# Designing a minibinder against an acyl-CoA thioesterase

The target was an acyl-CoA thioesterase from Limimaricola, or possibly one domain of it.

Target sequence: MSGAVEMKLDPQAQAEKRTQEMWDEDTASKAMGMELLEVGPGTAVMRMRVREDMVNGHGTLHGGLTFAFADSVFAFAANSYDYQAVGVQCDIVYHAPGRLGDVLIGTGTEVTRAGRSGLYDVAVRREDGTLIASFRGNSRIVTPRAK

Starting binder: MDPIEELLSAGPSAAEIERTLRENLFALVFSDRPDYPEVLARWRKELAEANPDWAELFDRLAARIERLKARRQ

Predicted complex (target, then binder):
């Protein structure tokens, strides 16, 4: 009963399958200590602890690493469908510094999809709910997978 | 102002409520901070005072997110 059912997965199962395939090969996100917590159609939630090798001499998280974290969340949300999508434009607004020891949660949510384009928001928060950064990514479908 | 008070002051839509509750619950639950039960209780009280349906939504989201965390042990 396995193969035919997988070809007709419901949207949640499709998101889980696709993002598992991506996660298995995502050496960059794993090297940064990211964790994929939850996925759904157009959504992804990830976690990352701010380590000593991610901060400057004042204990402040490198903004580029905040961007990389948000970008990973965006990538999983955008690739939660049965196609391959890449980022084509992204921007970030930094609201507060990340600090050594913070546990960051990135929550990616689809704003819209139109044709080959997608728009996604990522909120990066630490444990007390403080918004560290707001990220927006524009994606483009480049390779329909199997359908 | 805490994130729930801030959310409620903005006059949010139902979709904004759910999205922001989810974001904050993930941040709190997966932080492993020891005082999160007190924070959960405070947030729930604020939501219930504003709208009992939002407190019910909060309970469903919190339970789901806590189950997800427990499964990852």
């Amino acid at each position: 009963m396995s193969g035919a059912v997988e070809m007709k997965l419901d949207p949640q199962a499709q998101a889980e399958k696709r993002t598992q395939e991506m996660w298995d090969e995502d050496t960059a996100s794993k090297a940064m200590g990211m964790e994929l917590l939850e996925v759904g159609p157009g959504t992804a939630v990830m976690r990352m602890r701010v380590r000593e090798d991610m901060v400057n001499g004042h204990g402040t998280l490198h903004g580029g690493l905040t961007f990389a974290f948000a970008d990973s969340v965006f990538a999983f949300a955008a690739n939660s469908y049965d196609y391959q999508a890449v980022g084509v434009q992204c921007d970030i607004v930094y609201h507060a510094p990340g600090r050594l020891g913070d546990v960051l949660i990135g929550t990616g949510t689809e704003v819209t999809r139109a044709g080959r384009s997608g728009l996604y928001d990522v909120a990066v928060r630490r444990e007390d709910g403080t918004l560290i950064a707001s990220f927006r990514g524009n994606s483009r479908i480049v390779t329909p997978r199997a359908k | 102002m805490d994130p729930i008070e801030e959310l409620l002051s903005a006059g949010p839509s139902a979709a904004e409520i759910e999205r922001t509750l989810r974001e904050n619950l993930f941040a709190l639950v997966f932080s492993d901070r020891p005082d999160y039960p007190e924070v959960l209780a405070r947030w729930r009280k604020e939501l219930a005072e504003a709208n009992p349906d939002w407190a019910e939504l909060f309970d469903r989201l919190a339970a789901r997110i806590e189950r997800l965390k427990a499964r990852r042990q």

All structures and binding changes described here are computational predictions, not experimental observations.

## Mutant 1: p.Glu23Leu and p.Phe30Leu

Each mutant was built on the best design so far, the template, and compared with it. Here both changes were in the binder's second helix. Glu23 lay against target Thr107 and formed a salt bridge with target Arg125, while Phe30 touched target Leu37 and made a backbone hydrogen bond to Arg47.

I'd call this pair a heavy loser for predicted binding. The model could not place the binder reliably. Leucine at 23 offered Arg125 no polar partner, a plausible cost, though this mutant alone could not separate the changes.

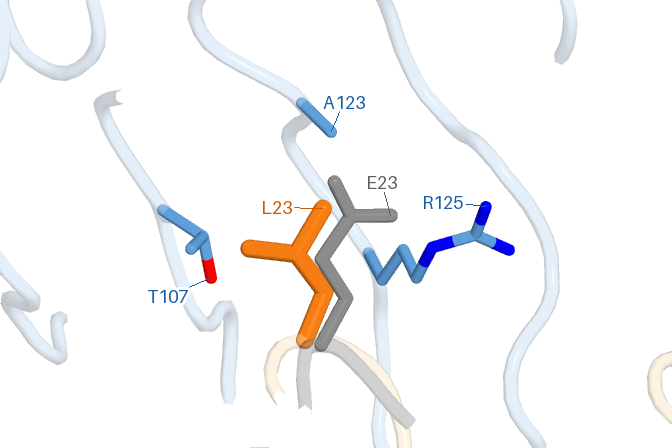
The p.Glu23Leu change overlaid on the template's pose, with the old side chain gray, the new one orange, and target Thr107, Ala123 and Arg125 blue. In every panel, a dashed line is a polar contact in that particular model; the text goes by what most predictions agree on, which may be fewer bonds.

## Mutant 2: p.Phe30Leu

Next, the binder's Phe30, beside target Leu37 and Arg47, became leucine on its own.

My comment on p.Phe30Leu: it seemed not to matter for predicted binding, and the template stayed. Leucine kept both the Leu37 contact and the backbone hydrogen bond. Binder Glu23 and Ser31 gained contact with target Arg125 and Val103, respectively, while binder Arg22 and Phe26 lost target Glu38. The aromatic ring was apparently dispensable, which pointed to p.Glu23Leu as the likelier problem in mutant 1.

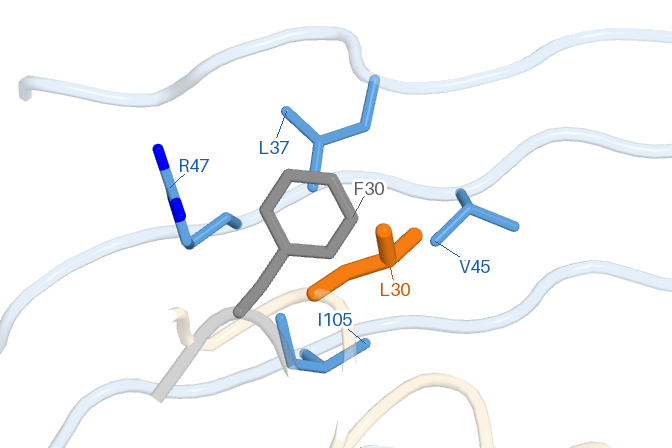
The p.Phe30Leu change with target Leu37, Val45, Arg47 and Ile105.

## Mutant 3: p.Glu23Asn and p.Phe26Met

This mutant altered the binder's Glu23, partner of target Thr107 and Arg125, and Phe26, which rested on target Glu38 and Val45 one helical turn away.

If I had to sum up the prediction in a word, it'd be worse, and by a lot. No trustworthy complex emerged. Asparagine may have been too short to reach Arg125, or flexible methionine a poor substitute for the ring, but neither was tested alone.

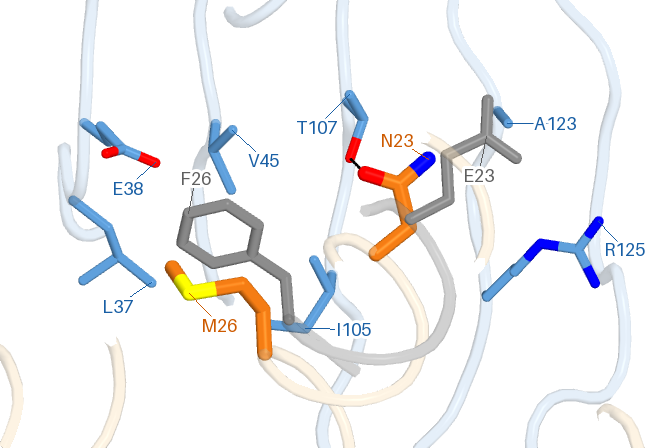
The p.Glu23Asn and p.Phe26Met changes with nearby target residues, including Glu38, Val45, Thr107 and Arg125.

## Mutant 4: p.Leu68Trp and p.Arg72Trp

In the binder's fourth helix, Leu68 touched target Glu38. Arg72 formed a salt bridge with target Glu35, hydrogen-bonded to the Leu36 backbone and lay against Leu37.

The two tryptophans seemed to diminish predicted affinity sharply, leaving the binder's position uncertain. Their bulky rings may have crowded this acidic edge of the site, though either change could have been responsible.

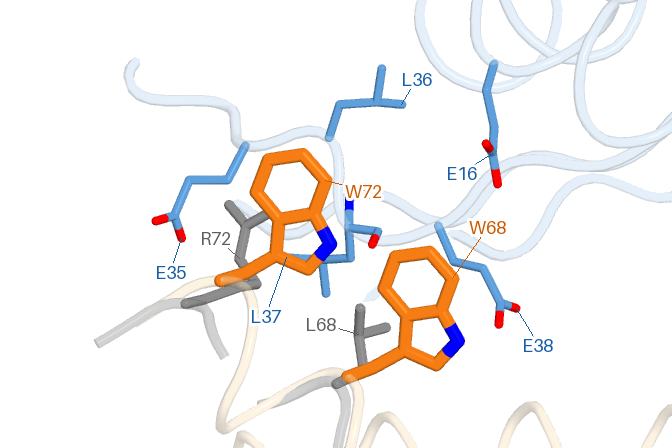
The p.Leu68Trp and p.Arg72Trp changes overlaid on the template's pose, near target Glu35, Leu36, Leu37 and Glu38.

## Mutant 5: p.Ser31Tyr and p.Arg33His

Binder Ser31, at the end of the second helix, and Arg33, in the following loop, both touched target Glu127.

Together, the changes badly hurt predicted binding, and the model found no convincing arrangement. Tyrosine may have been too large for serine's space, and mostly neutral histidine a weaker partner for the acidic loop. Their shares could not be separated here.

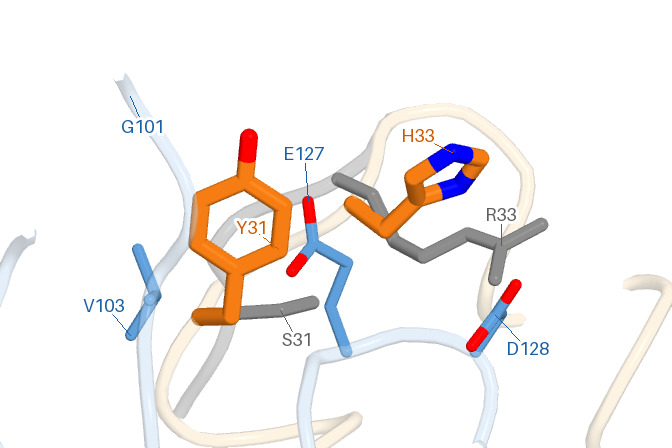
The p.Ser31Tyr and p.Arg33His changes overlaid on the template's pose, near target Val103, Glu127 and Asp128.

## Mutant 6: p.Asn24Met

The binder's Asn24, in the second helix, rested against Arg125 on a target strand.

I'd call p.Asn24Met a winner for predicted binding, and it became the template. Methionine kept that contact and binder Glu23 nestled against Arg125 too, although binder Arg72 lost its salt bridge with target Glu35. Arginine has a hydrocarbon stalk beneath its charged tip, which methionine probably covered better than a short amide could. Methionine also favors helices more than asparagine does.

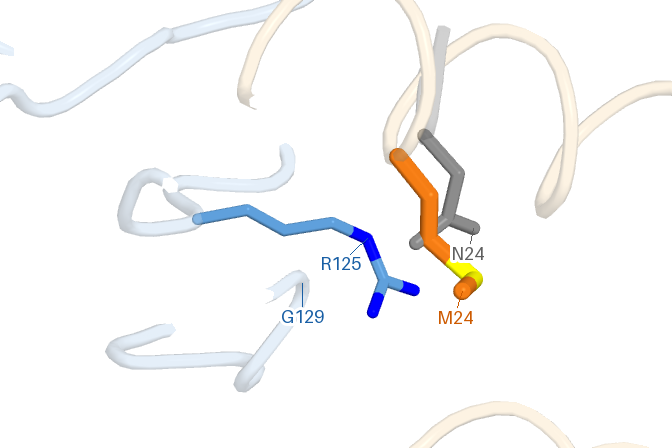
The p.Asn24Met change with target Arg125 and Gly129.

## Mutant 7: p.Leu28Tyr

One turn along, binder Leu28 only grazed Glu127 in a target loop.

My note on p.Leu28Tyr: it seemed to hurt binding in the model, so it was dropped. Tyrosine reached both Glu127 and Asp128, but binder Glu23 lost its snug fit against target Arg125. The large ring may have gained its contacts by nudging the helix out of a better position.

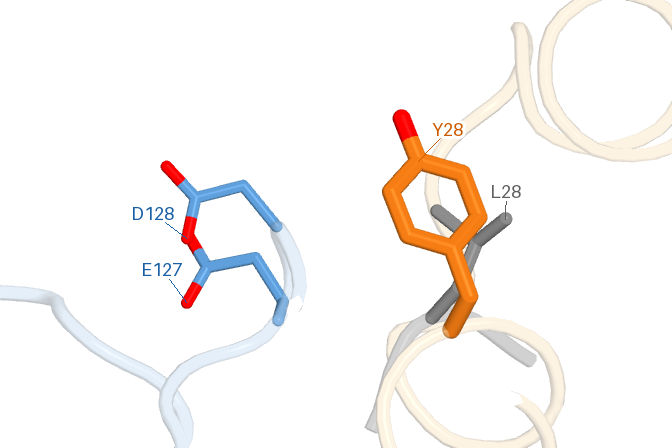
The p.Leu28Tyr change with target Glu127 and Asp128.

## Mutant 8: p.Glu23Gln

In the template, binder Glu23 touched target Thr107, Ala123 and Arg125, forming a salt bridge with the last.

In a word, the prediction for p.Glu23Gln was neutral, and glutamate stayed. Glutamine still touched Thr107 and Ala123 and swapped the salt bridge for a hydrogen bond. Binder Ala27 also met Arg125, and binder Asp32 gained a salt bridge with target Arg49. Alongside the leucine and asparagine mutants, this suggested that length and a polar tip mattered more at 23 than charge.

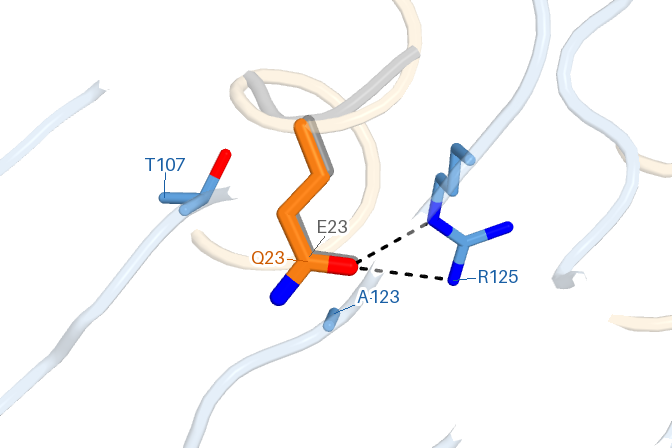
The p.Glu23Gln change with target Thr107, Ala123 and Arg125.

## Mutant 9: p.Ala27Ile

Binder Ala27, on the second helix, sat against Ile105 on a target strand.

The p.Ala27Ile change seemed to slash predicted affinity, and no reliable docking remained. Alanine's methyl group probably filled the available space already, so a larger side chain would have held the helix away from the strand.

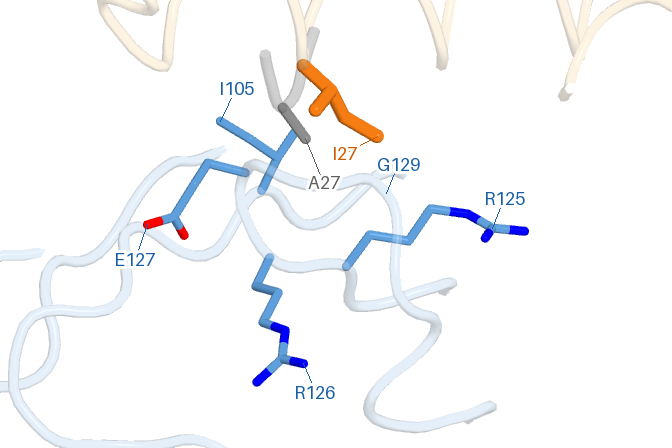
The p.Ala27Ile change with target Ile105, Arg125, Arg126, Glu127 and Gly129.

## Mutant 10: p.Phe30Val

Binder Phe30 still touched target Leu37 and made its backbone hydrogen bond to Arg47.

The p.Phe30Val change hurt predicted binding severely, and the model could not settle on a complex. Since leucine had been tolerated, losing the ring was an unlikely explanation. Valine is shorter and branches next to the backbone, so it may have fallen short of Leu37 or disturbed the helix near that hydrogen bond.

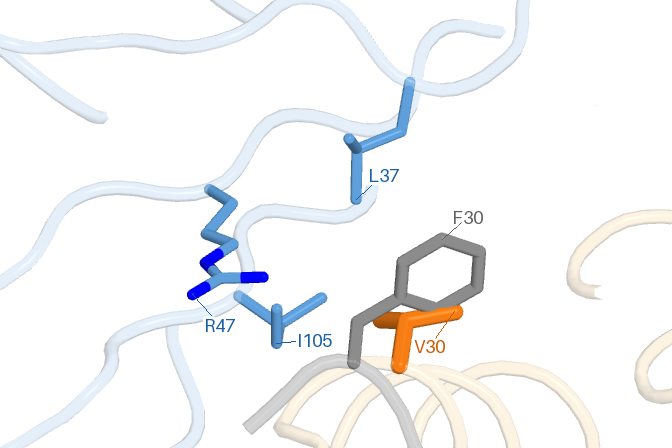
The p.Phe30Val change with target Leu37, Arg47 and Ile105.

## Mutant 11: p.Phe26Leu

The ring of binder Phe26 lay across target Glu38 and Val45.

I'd call p.Phe26Leu a winner for modelled binding, and it was carried forward. Leucine kept Val45 but gave up Glu38, as did binder Arg64, which lost its salt bridge. Meanwhile, binder Ala27 met target Arg125 and binder Trp43 reached target Gly129. A more compact hydrophobic side chain may have let the binder settle toward that side of the site.

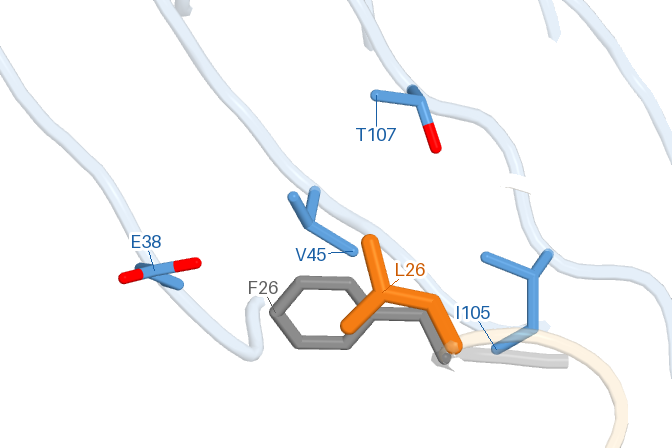
The p.Phe26Leu change with target Glu38, Val45, Ile105 and Thr107.

## Mutant 12: p.Ala27Leu and p.Asp32Arg

Binder Ala27 now touched target Ile105 and Arg125, while Asp32, in the loop after the second helix, formed a salt bridge with target Arg47.

My comment on this pair: it seemed to hurt predicted binding greatly, leaving no dependable pose. Leucine added bulk where isoleucine had already fared poorly, and arginine put a positive charge opposite Arg47. Either might have been enough.

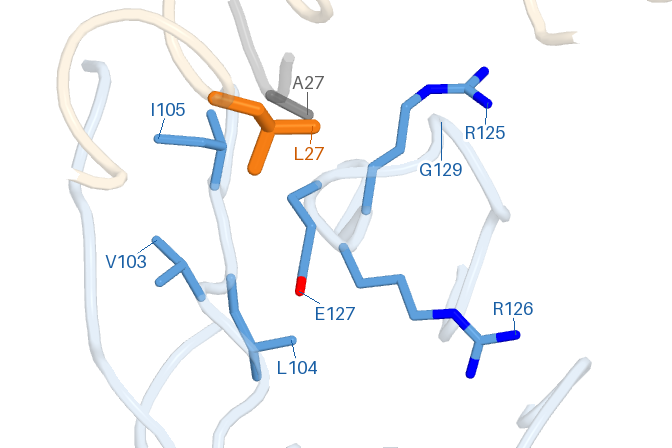
The p.Ala27Leu change with surrounding target residues, including Val103, Ile105, Arg125 and Glu127.

## Mutant 13: p.Leu28Val

Binder Leu28 remained at the rim, just brushing target Glu127.

If I had to sum up the prediction for p.Leu28Val in a word, it'd be better, and it became the template. Valine touched target Asp128, binder Arg33 hydrogen-bonded to the backbone of target Glu127, and binder Phe30 reached target Glu38. In exchange, binder Arg22 lost its salt bridge with Glu38, Ala27 left Arg125, and Arg72 lost its bond to the Leu36 backbone. Given the tyrosine result, a smaller side chain probably let the target's loop sit more comfortably.

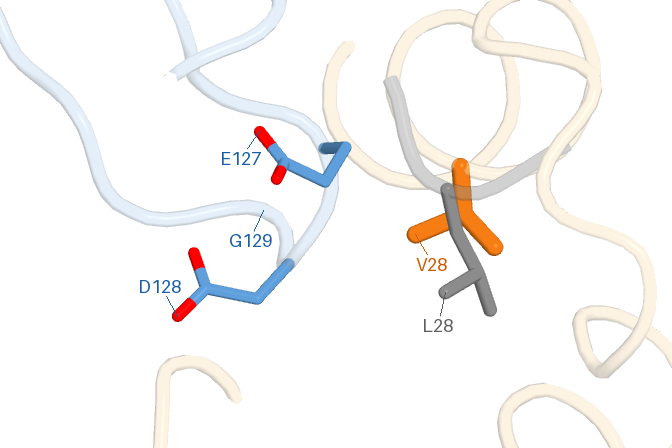
The p.Leu28Val change with target Glu127, Asp128 and Gly129.

## Mutant 14: p.Thr20Ser and p.Phe30Leu

Binder Thr20, in the second helix, had only glancing contact with target Arg125. Phe30 touched target Leu37 and Glu38 and kept its backbone bond to Arg47.

This pair seemed to enhance predicted affinity, and both changes were kept. Serine still only skimmed Arg125. Leucine retained Leu37 and the backbone bond but lost Glu38, and binder Leu26 left target Val45. These contacts did not explain the gain. Although p.Phe30Leu had been neutral alone, that was on a different template, so neither change could take the credit.

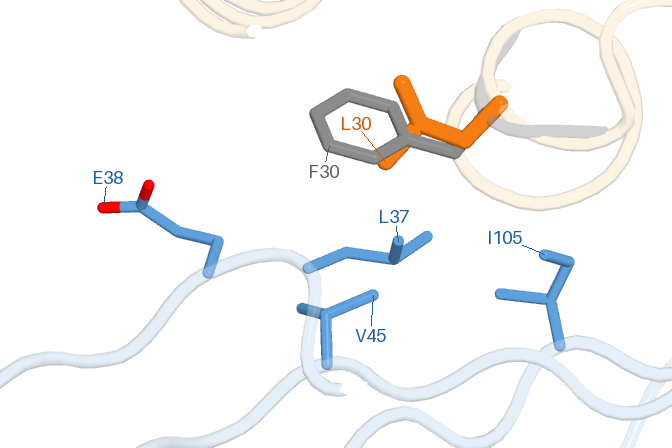
The p.Phe30Leu change with target Leu37, Glu38, Val45 and Ile105.

## Mutant 15: p.Ser31Asp

Binder Ser31 nestled against target Val103 and Glu127.

The p.Ser31Asp change hurt computed binding badly, with no credible placement of the binder. Aspartate brought a negative charge next to both a hydrophobic valine and an acidic glutamate, so the costs of shedding water and of charge repulsion probably added up.

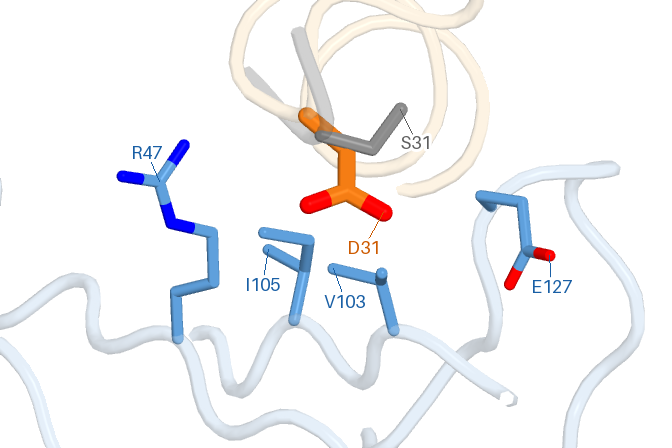
The p.Ser31Asp change overlaid on the template's pose, near target Arg47, Val103, Ile105 and Glu127.

## Mutant 16: p.Arg33His

From the binder's loop, Arg33 hydrogen-bonded to the backbone of target Glu127.

I'd call p.Arg33His a loser for predicted binding, and arginine stayed. Histidine still touched Glu127 but lost the hydrogen bond, probably for lack of reach. The setback was milder than in mutant 5, hinting that tyrosine at 31 had contributed there, although the templates differed.

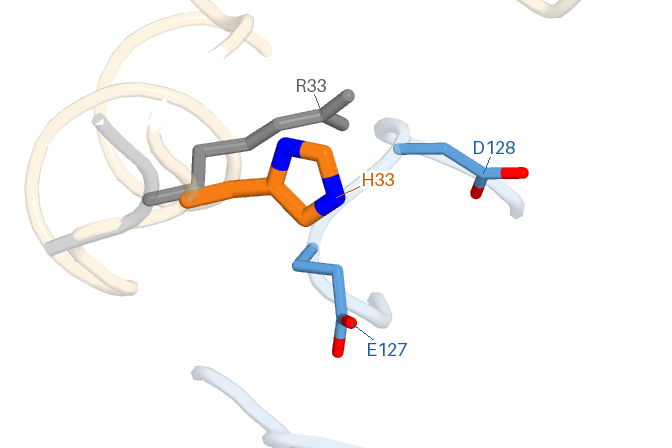
The p.Arg33His change with target Glu127 and Asp128.

## The final design

The best design overall was mutant 14, carrying p.Thr20Ser, p.Asn24Met, p.Phe26Leu, p.Leu28Val and p.Phe30Leu. It was predicted to bind far better than the starting design, with a confidently modelled interface.

Final binder: MDPIEELLSAGPSAAEIERSLREMLLAVVLSDRPDYPEVLARWRKELAEANPDWAELFDRLAARIERLKARRQ

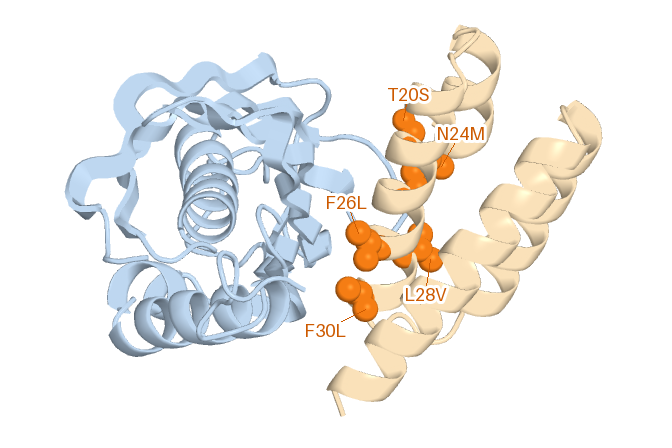
The final complex, with the target pale blue, the binder pale orange, and side chains that differ from the start as orange spheres.

## What this target wants from a binder

The predictions favored a helix lying close against the target's strands, with binder positions 23, 24, 27, 28 and 30 to 33 carrying most of the interface. Around target Arg125, they preferred a long polar residue at 23, glutamate or glutamine, and methionine at 24. Close-fitting positions did best small: alanine at 27 against Ile105, valine at 28 by Asp128, and serine at 31 beside Val103 and Glu127. Position 30 suited leucine or phenylalanine against Leu37, and leucine outdid phenylalanine at 26.

In the binder's loop, the final model kept Asp32 paired with target Arg47 and Arg33 bonded to the Glu127 backbone. At the edges, binder Pro3 touched target Gly129 and Thr130, Leu68 touched Glu38, and Arg72 touched Leu37, though it sat near the like-charged Arg47.

The predictions argued against added bulk at 27 or 28, valine at 30, aspartate at 31 and histidine at 33. Leucine or asparagine at 23, tyrosine at 31, arginine at 32 and tryptophans at 68 and 72 also looked risky, but were only tried in pairs of changes.